# Shaping a minibinder against a Streptomyces ricin-domain protein

An isoleucine, set between a glycine and a threonine, gives one loop of this RICIN domain-containing protein from Streptomyces a distinctly hydrophobic spot. Nearby lie several valines and acidic side chains. A helical minibinder of 63 residues was modelled against this surface.

Target: MRVLSRVLIVVAGVALSSGHACPSVAVSQDASVLVTRTLKNLGTQGCLSDEGQDIAAVDECAAGSTRQQWDVSGPAIAQRLRNVATGQCLSDGGEGVAVMGPCGEPPHVEPASLWVGTGPEGARQFRNLVTGQCLAAIPGITVAVIGQCSDATNQQWGTAG

Starting binder: QAERFFRRARRIFRRTGDPAFRRIYRDFRRYLRRHGRFDLDDPDFRPILRSFERLYRKYLRRR

Predicted structure:
């Protein structure tokens, strides 16, 4: 969007503390506007879920289940996926396993809990910041996995409500 | 060998009612039904096995 670059120029150059200016730019402080969303896998039609015991799963979508509701926050290059029911964050557990763990607090945020989100809201891909591998689902299997990134629909997640 | 893990997951679920072990047991069962055997080199199987191993280590620490 060309207008965005124009806005950036204004913001970046307007005031030293412009980054602070209107910090009151309450915009960012309205994090209370945490948009709760489901993450539906386009390949399996299942929804990402925190099932307890540090298990990240992809289950049949269930309307109203807070275990299938996620707060996606942070810039696109370093997003967190925090489960509403458990307060835990999705991480790359190594060895192709997606796990749930503590979200951590700055500056001690676990890097394996950060994701690069790309693509449109109806087909997001989440690539782990540490491993470079992508969140995926496998048909017929409910545990959530991490695998080599590709264009496959089992690595695409609908985030729009 | 993988069948031993499958039976262990089933046994722990039956003993404890733990939903996490129920899930892993079901994933083992669905995989076996679909593929006819447990293939340790199959990237579609390995996550089930690793998830069981993580759960089992936690379970042993609780005992």
């Amino acid at each position: 969007m060309r207008v965005l670059s124009r806005v950036l120029i204004v913001v970046a150059g307007v005031a030293l503390s412009s980054g602070h200016a209107c910090p009151s730019v309450a915009v960012s402080q309205d994090a209370s506007v945490l948009v709760t969303r489901t993450l539906k896998n386009l390949g399996t039609q299942g929804c990402l879920s925190d099932e307890g015991q540090d298990i990240a799963a992809v289950d049949e979508c269930a309307a109203g289940s807070t275990r299938q509701q996620w707060d996606v926050s942070g810039p696109a290059i370093a997003q967190r996926l925090r489960n509403v029911a458990t307060g835990q964050c999705l991480s790359d557990g190594g060895e192709g396993v997606a796990v749930m763990g503590p979200c951590g607090e700055p500056p001690h945020v676990e890097p394996a809990s950060l994701w690069v989100g790309t693509g449109p809201e109806g087909a997001r891909q989440f690539r782990n910041l540490v491993t470079g591998q992508c969140l995926a689902a496998i048909p017929g299997i409910t545990v959530a996995v991490i695998g080599q990134c590709s264009d496959a629909t089992n690595q695409q997640w609908g985030t729009a409500g | 060998q993988a069948e031993r893990f499958f039976r262990r997951a089933r046994r722990i679920f039956r003993r404890t009612g733990d939903p996490a072990f129920r899930r892993i047991y079901r994933d083992f069962r669905r995989y076996l039904r679909r593929h006819g055997r447990f293939d340790l080199d199959d990237p579609d199987f390995r996550p089930i096995l690793r998830s069981f191993e993580r759960l089992y280590r936690k379970y042993l620490r609780r005992r």

All structures and outcomes were computed, by comparing predicted interfaces, and none was measured. Each mutant was built on the current lead, the best design up to that point, and only a mutant that beat it was carried forward. Residues belong to the binder unless marked as the target's.

## 1. p.Asp44Leu

Next to the starting design, p.Asp44Leu was predicted to bind far better, and it became the current lead. Both side chains lay against target Ile138 from helix 3, but leucine probably suited that hydrocarbon neighbour better than a carboxylate did. Asp18 and Arg30 also gained hydrogen bonds, and Arg46 took over Arg50's salt bridge to target Glu95.

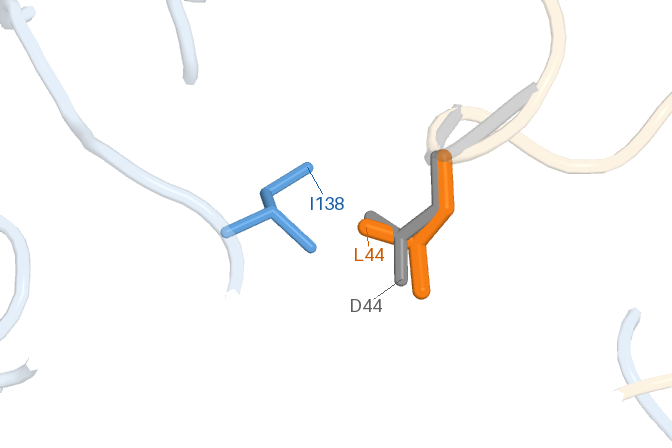
Mutation p.Asp44Leu beside target Ile138, with the old binder laid onto the new pose, the old side chain gray, the new one orange and target residues blue. In every panel, a dashed line is a polar contact in that particular model; a bond that most other predictions lack is treated as absent in the text.

## 2. p.Arg46Phe

The model indicated that p.Arg46Phe greatly weakened the interface. Phenylalanine could not replace this helix 3 arginine's salt bridge to target Glu95 and found no steady contact. Arg50 resumed the bridge, but Asp18, Arg30 and Arg34 lost hydrogen bonds, suggesting a wider disturbance.

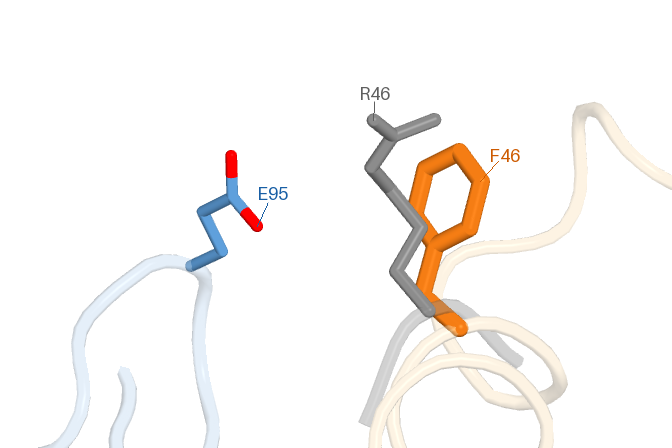
Mutation p.Arg46Phe with target Glu95.

## 3. p.His35Tyr

The p.His35Tyr mutant showed reduced predicted binding. Neither side chain at this helix 2 position touched the target steadily. Arg30's hydrogen bond and Arg46's salt bridge disappeared, though the contacts did not reveal why.

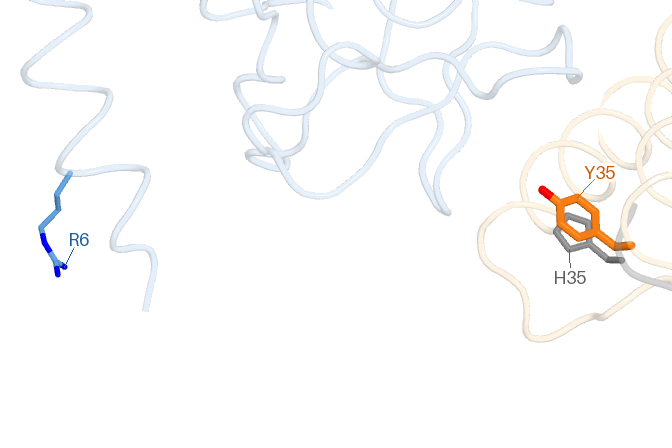
Mutation p.His35Tyr with target Arg6.

## 4. p.Pro47Ala

Compared with the current lead, p.Pro47Ala was expected to bind better, and it was kept. Alanine still rested on target Gly96 and Val97, giving up proline's contact with target Val145, while Leu44 now reached target Ile141. Being small and helix-friendly, alanine may have let helix 3 settle more comfortably.

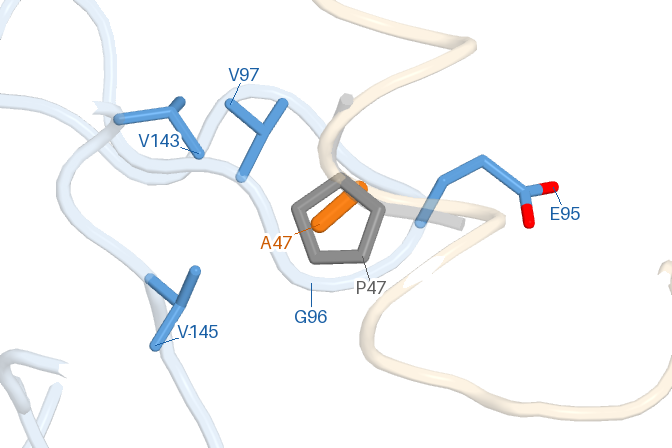
Mutation p.Pro47Ala with target Gly96, Val97 and Val145.

## 5. p.Asp27Ser/p.Pro43Gln/p.Lys58Ile

According to the model, p.Asp27Ser/p.Pro43Gln/p.Lys58Ile severely weakened the interface, leaving no reliable placement for the binder. In the current lead, Asp27 in helix 2 hydrogen-bonded to target Thr142 and Val143. In helix 3, Lys58 paired with target Asp54, and Pro43 only grazed target Glu95. Removing either charge could have mattered, but the mutations were not separated.

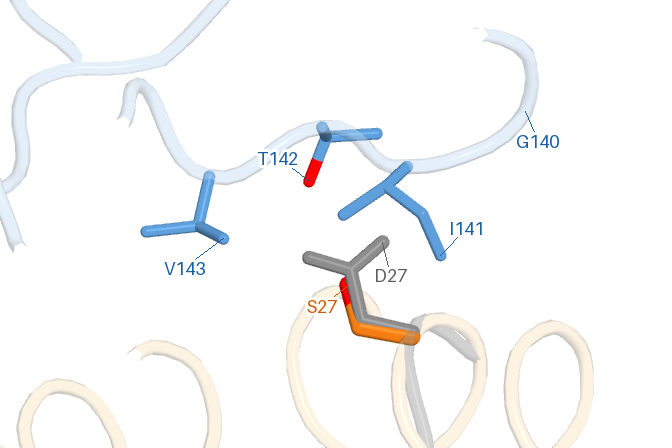
Mutation p.Asp27Ser, laid onto the earlier pose, with target Ile141, Thr142 and Val143.

## 6. p.Ala20Asn

The p.Ala20Asn mutant displayed weaker computed binding. Alanine in helix 2 had merely brushed target Gln53 and Ile55. Asparagine lay against that isoleucine and hydrogen-bonded to the backbone of target Glu51 and Gly52. These extra contacts perhaps failed to repay the cost of stripping water from an amide.

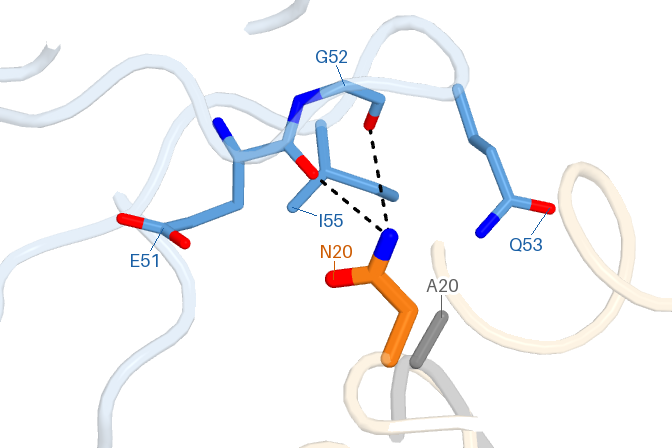
Mutation p.Ala20Asn with target Glu51, Gly52, Gln53 and Ile55.

## 7. p.Lys58Arg

Against the current lead, p.Lys58Arg was predicted to bind worse. Arginine preserved the salt bridge to target Asp54 but leaned on target Gln53 instead of on the aspartate. With the charge unchanged, the bulkier tip may have been a poorer fit.

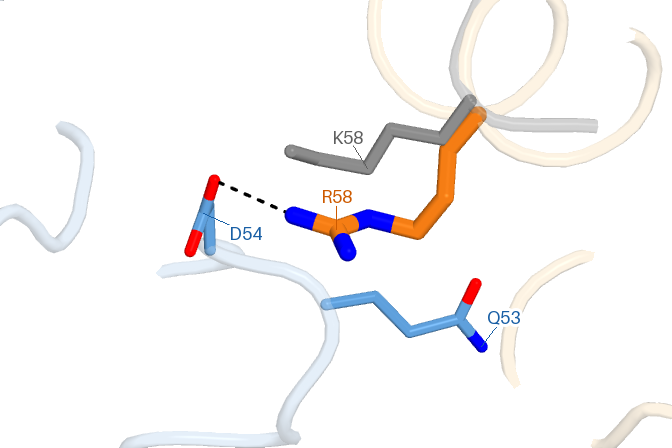
Mutation p.Lys58Arg with target Gln53 and Asp54.

## 8. p.Arg22Lys/p.Arg26Asp/p.Ser51Ala

The model suggested that p.Arg22Lys/p.Arg26Asp/p.Ser51Ala strengthened the interface, and all three mutations were carried forward. Positions 22 and 26 in helix 2 had no steady target contact before or after. Position 51 in helix 3 still only skimmed target Val97 and Val143. Alanine might suit those valines better than serine, but no new contact explained the gain, and no single mutation could be credited.

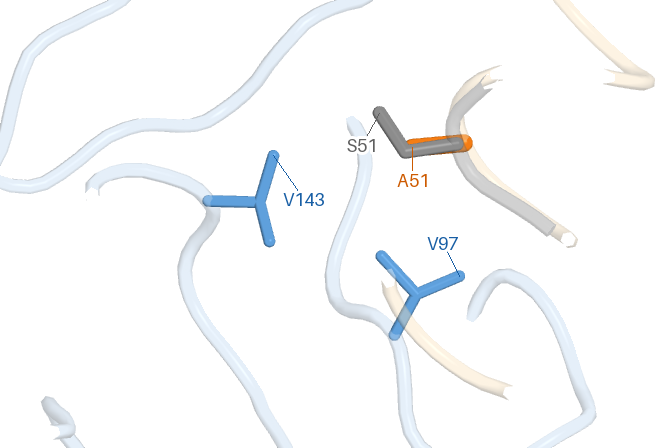
Mutation p.Ser51Ala with target Val97 and Val143.

## 9. p.Leu55Ala

The p.Leu55Ala mutant showed reduced binding in the prediction. Leucine in helix 3 had covered target Gln53 and Ile55, whereas alanine reached only the isoleucine. Ala20 gained contacts, but Arg23 and Arg62 lost hydrogen bonds. Leucine's bulk probably helped seat this part of the binder.

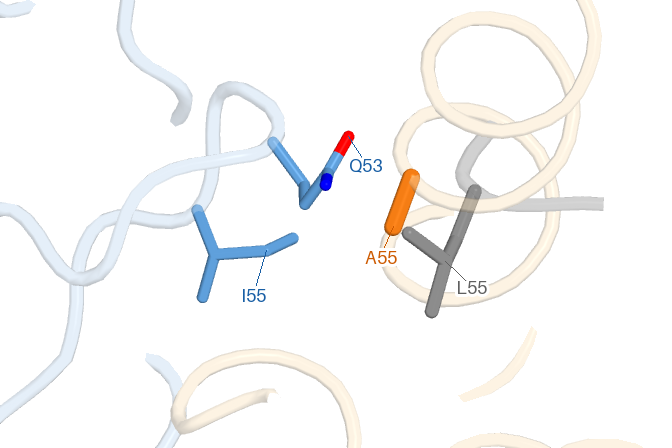
Mutation p.Leu55Ala with target Gln53 and Ile55.

## 10. p.Pro43Leu/p.Arg50Tyr/p.Ala51Glu

Next to the current lead, p.Pro43Leu/p.Arg50Tyr/p.Ala51Glu was expected to bind far worse, and its position on the target was uncertain. In helix 3, Pro43 had been peripheral, while Arg50 had hydrogen-bonded to the backbone of target Gly93 and lain along target Glu95 and Val97. A glutamate at position 51 would put charge beside two target valines, a plausible but unisolated cause.

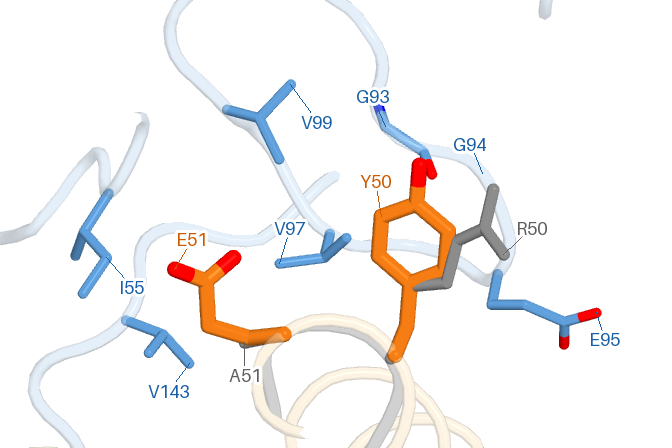
Mutations p.Arg50Tyr and p.Ala51Glu, laid onto the earlier pose, with target Gly93, Glu95, Val97 and Val143.

## 11. p.Arg54Thr

In the model, p.Arg54Thr weakened the interface. Arginine had stretched from helix 3 to target Val99, while the shorter threonine met target Ile55 instead. Arg23 lost its salt bridge to target Glu51, and Asp18 its hydrogen bond. The long side chain may have helped hold the binder in register.

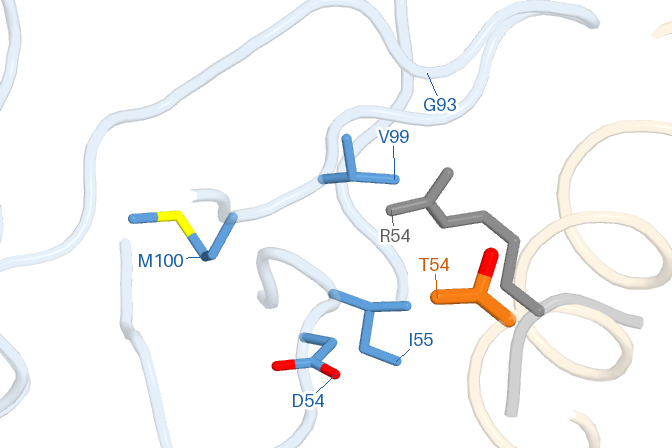
Mutation p.Arg54Thr with target Ile55 and Val99.

## 12. p.Asp27Glu

The p.Asp27Glu mutant showed sharply reduced predicted binding. Glutamate kept aspartate's hydrogen bonds to the side chain of target Thr142 and the backbone of target Thr142 and Val143. However, Arg23 let go of target Glu51, and Asp18 of target Gln53. Accommodating one extra methylene may have displaced helix 2, so conserving charge was not enough.

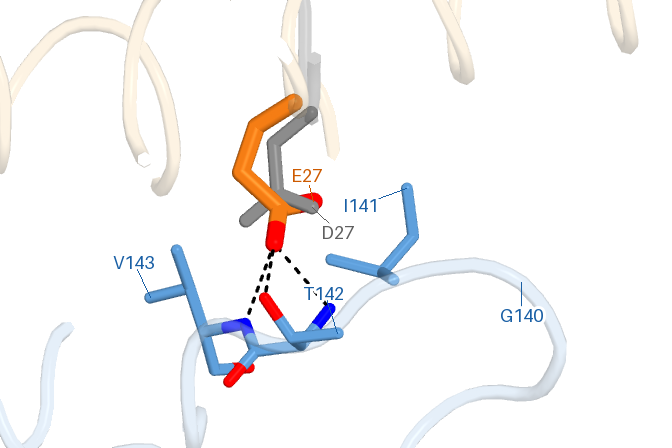
Mutation p.Asp27Glu with target Ile141, Thr142 and Val143.

## 13. p.Arg30Ala/p.Leu49Ala/p.Arg50Ala

Compared with the current lead, p.Arg30Ala/p.Leu49Ala/p.Arg50Ala was predicted to bind about equally well, and it was not kept. Positions 30 and 50 lost their hydrogen bonds to the backbone of target Gly140 and Gly93, respectively, though Ala50 still touched target Glu95 and Val97. Position 49 in helix 3 made no steady contact either way. New packing by Ala47 and Ala51 may have offset these losses and that of Arg23's bridge to target Glu51.

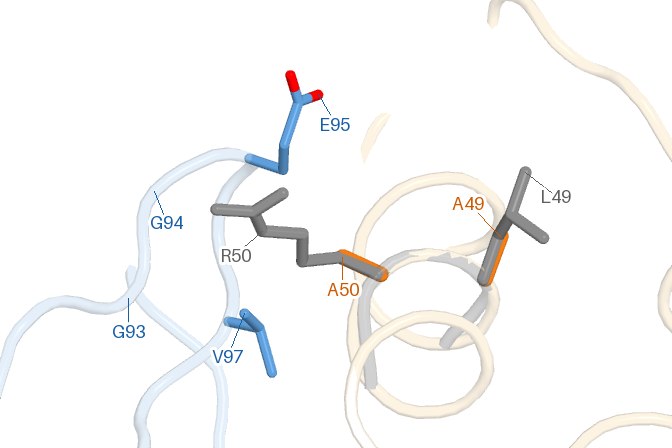
Mutations p.Arg50Ala and p.Leu49Ala with target Gly93, Glu95 and Val97.

## 14. p.Arg34Pro

The model indicated that p.Arg34Pro left the interface about as strong, so the current lead stood. Proline in helix 2 lost arginine's hydrogen bond to the backbone of target Pro139, while Arg30 came to rest on target Gly140. That bond appeared dispensable.

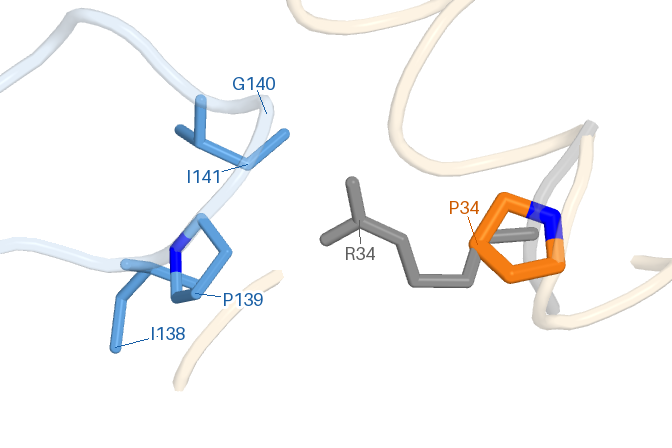
Mutation p.Arg34Pro with target Pro139 and Gly140.

## 15. p.Arg30Thr

The p.Arg30Thr mutant showed essentially unchanged computed binding and was set aside. Threonine in helix 2 traded arginine's backbone hydrogen bond to target Gly140 for packing against target Gly140 and Ile141. As the earlier alanine had suggested, this position did not seem to need a positive charge.

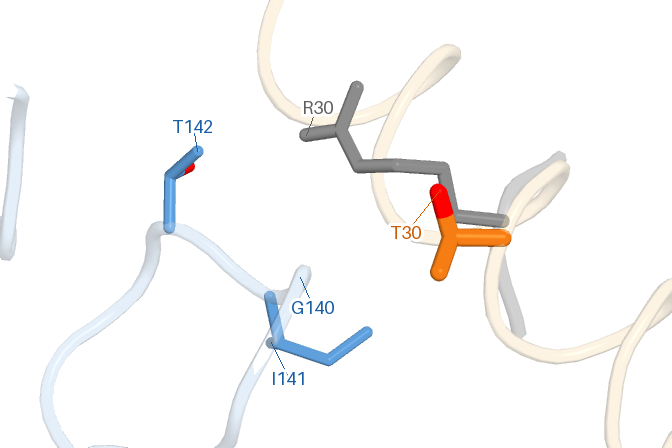
Mutation p.Arg30Thr with target Gly140 and Ile141.

## 16. p.Arg50Asn

Against the current lead, p.Arg50Asn was expected to bind worse. Asparagine still touched target Glu95 and Val97 but lost the hydrogen bond to target Gly93. Alanine had lost it too without a net penalty, albeit alongside other mutations. Asparagine's polarity beside the valine, or its weaker helix preference, might explain the difference.

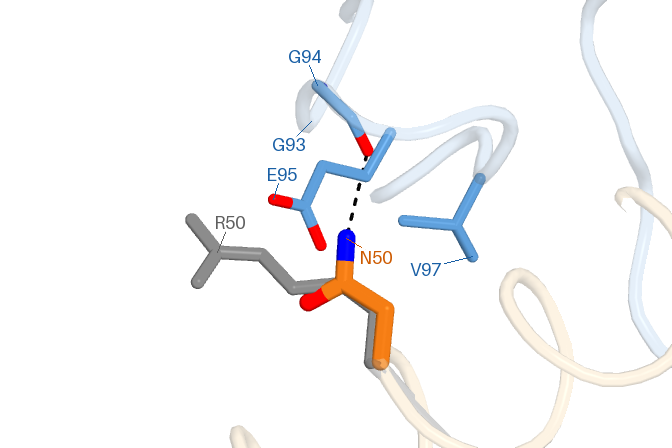
Mutation p.Arg50Asn with target Gly93, Glu95 and Val97.

## 17. p.Arg23Phe/p.Leu55Ser/p.Arg62Trp

According to the model, p.Arg23Phe/p.Leu55Ser/p.Arg62Trp greatly weakened the interface, and no dependable complex emerged. Arg23 in helix 2 had bridged target Glu51 and Asp59 and hydrogen-bonded to target Thr142, which phenylalanine could not do. Serine removed Leu55's hydrophobic bulk, and tryptophan replaced helix 3's Arg62, a hydrogen-bond partner of target Gln53. Their individual costs remained unknown.

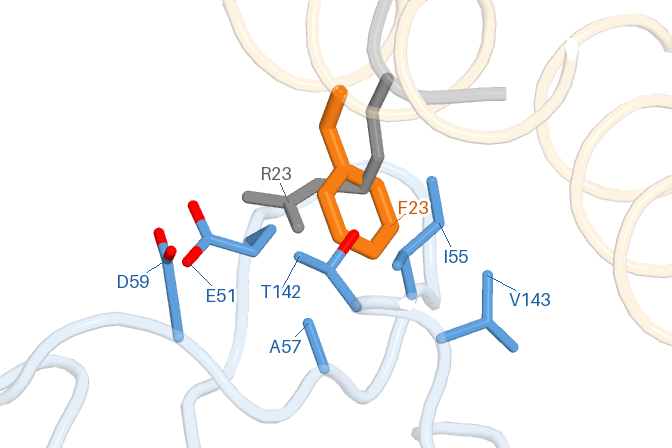
Mutation p.Arg23Phe, laid onto the earlier pose, with target Glu51, Asp59 and Thr142.

## 18. p.Asp18Glu/p.Asp27Gly/p.Leu55Phe

The p.Asp18Glu/p.Asp27Gly/p.Leu55Phe mutant showed far weaker predicted binding and could not be placed with confidence. Asp18, in a loop, had hydrogen-bonded to target Gln53, and Leu55 had lain against target Gln53 and Ile55. Glycine removed Asp27's carboxylate altogether. That loss was a likely contributor, although the two enlarged side chains could have shared the blame.

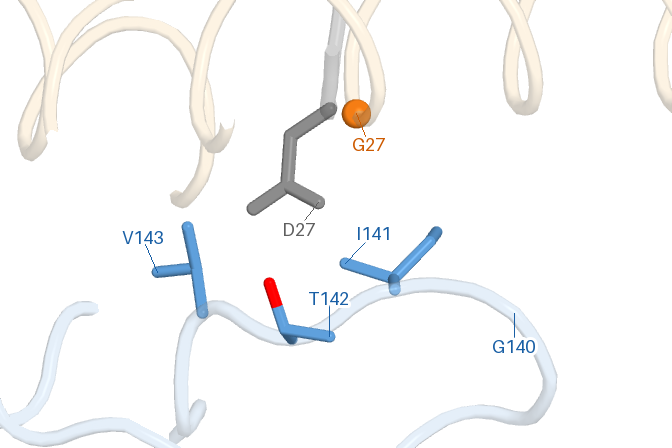
Mutation p.Asp27Gly, laid onto the earlier pose, with target Ile141, Thr142 and Val143.

## The resulting design

The best design was mutant 8, carrying p.Arg22Lys/p.Arg26Asp/p.Asp44Leu/p.Pro47Ala/p.Ser51Ala. It was predicted to bind far better than the starting binder, through a confidently modelled interface.

Final binder: QAERFFRRARRIFRRTGDPAFKRIYDDFRRYLRRHGRFDLDDPLFRAILRAFERLYRKYLRRR

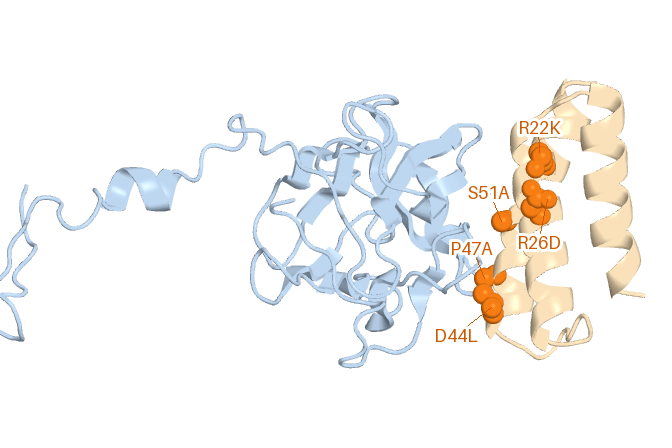
The whole final complex, with the target pale blue, the binder pale orange and side chains that differ from the start as orange spheres.

## What this target wants

On helix 2, the predictions favored a short carboxylate, Asp27, facing target Thr142 and Val143. Every mutant that altered it fared far worse, including glutamate alone. Arg23 complemented target Glu51 and Asp59, although it was never mutated in isolation.

On helix 3, they favored hydrophobic Leu44 against target Ile138 and Ile141, small Ala47 at target Val97, and Leu55 over target Ile55. Ile48 also lay against target Ile141 but went untested. Long, basic side chains were preferred at Arg46, facing target Glu95, Arg54, reaching target Val99, and Lys58, paired with target Asp54. Positions 30 and 34 were more tolerant.

The predictions argued against an acid at position 44, an aromatic residue at 35 or 46, asparagine at 20 or 50, shortening 54 or 55, and arginine at 58. Fit appeared to matter more than simply adding contacts or conserving charge.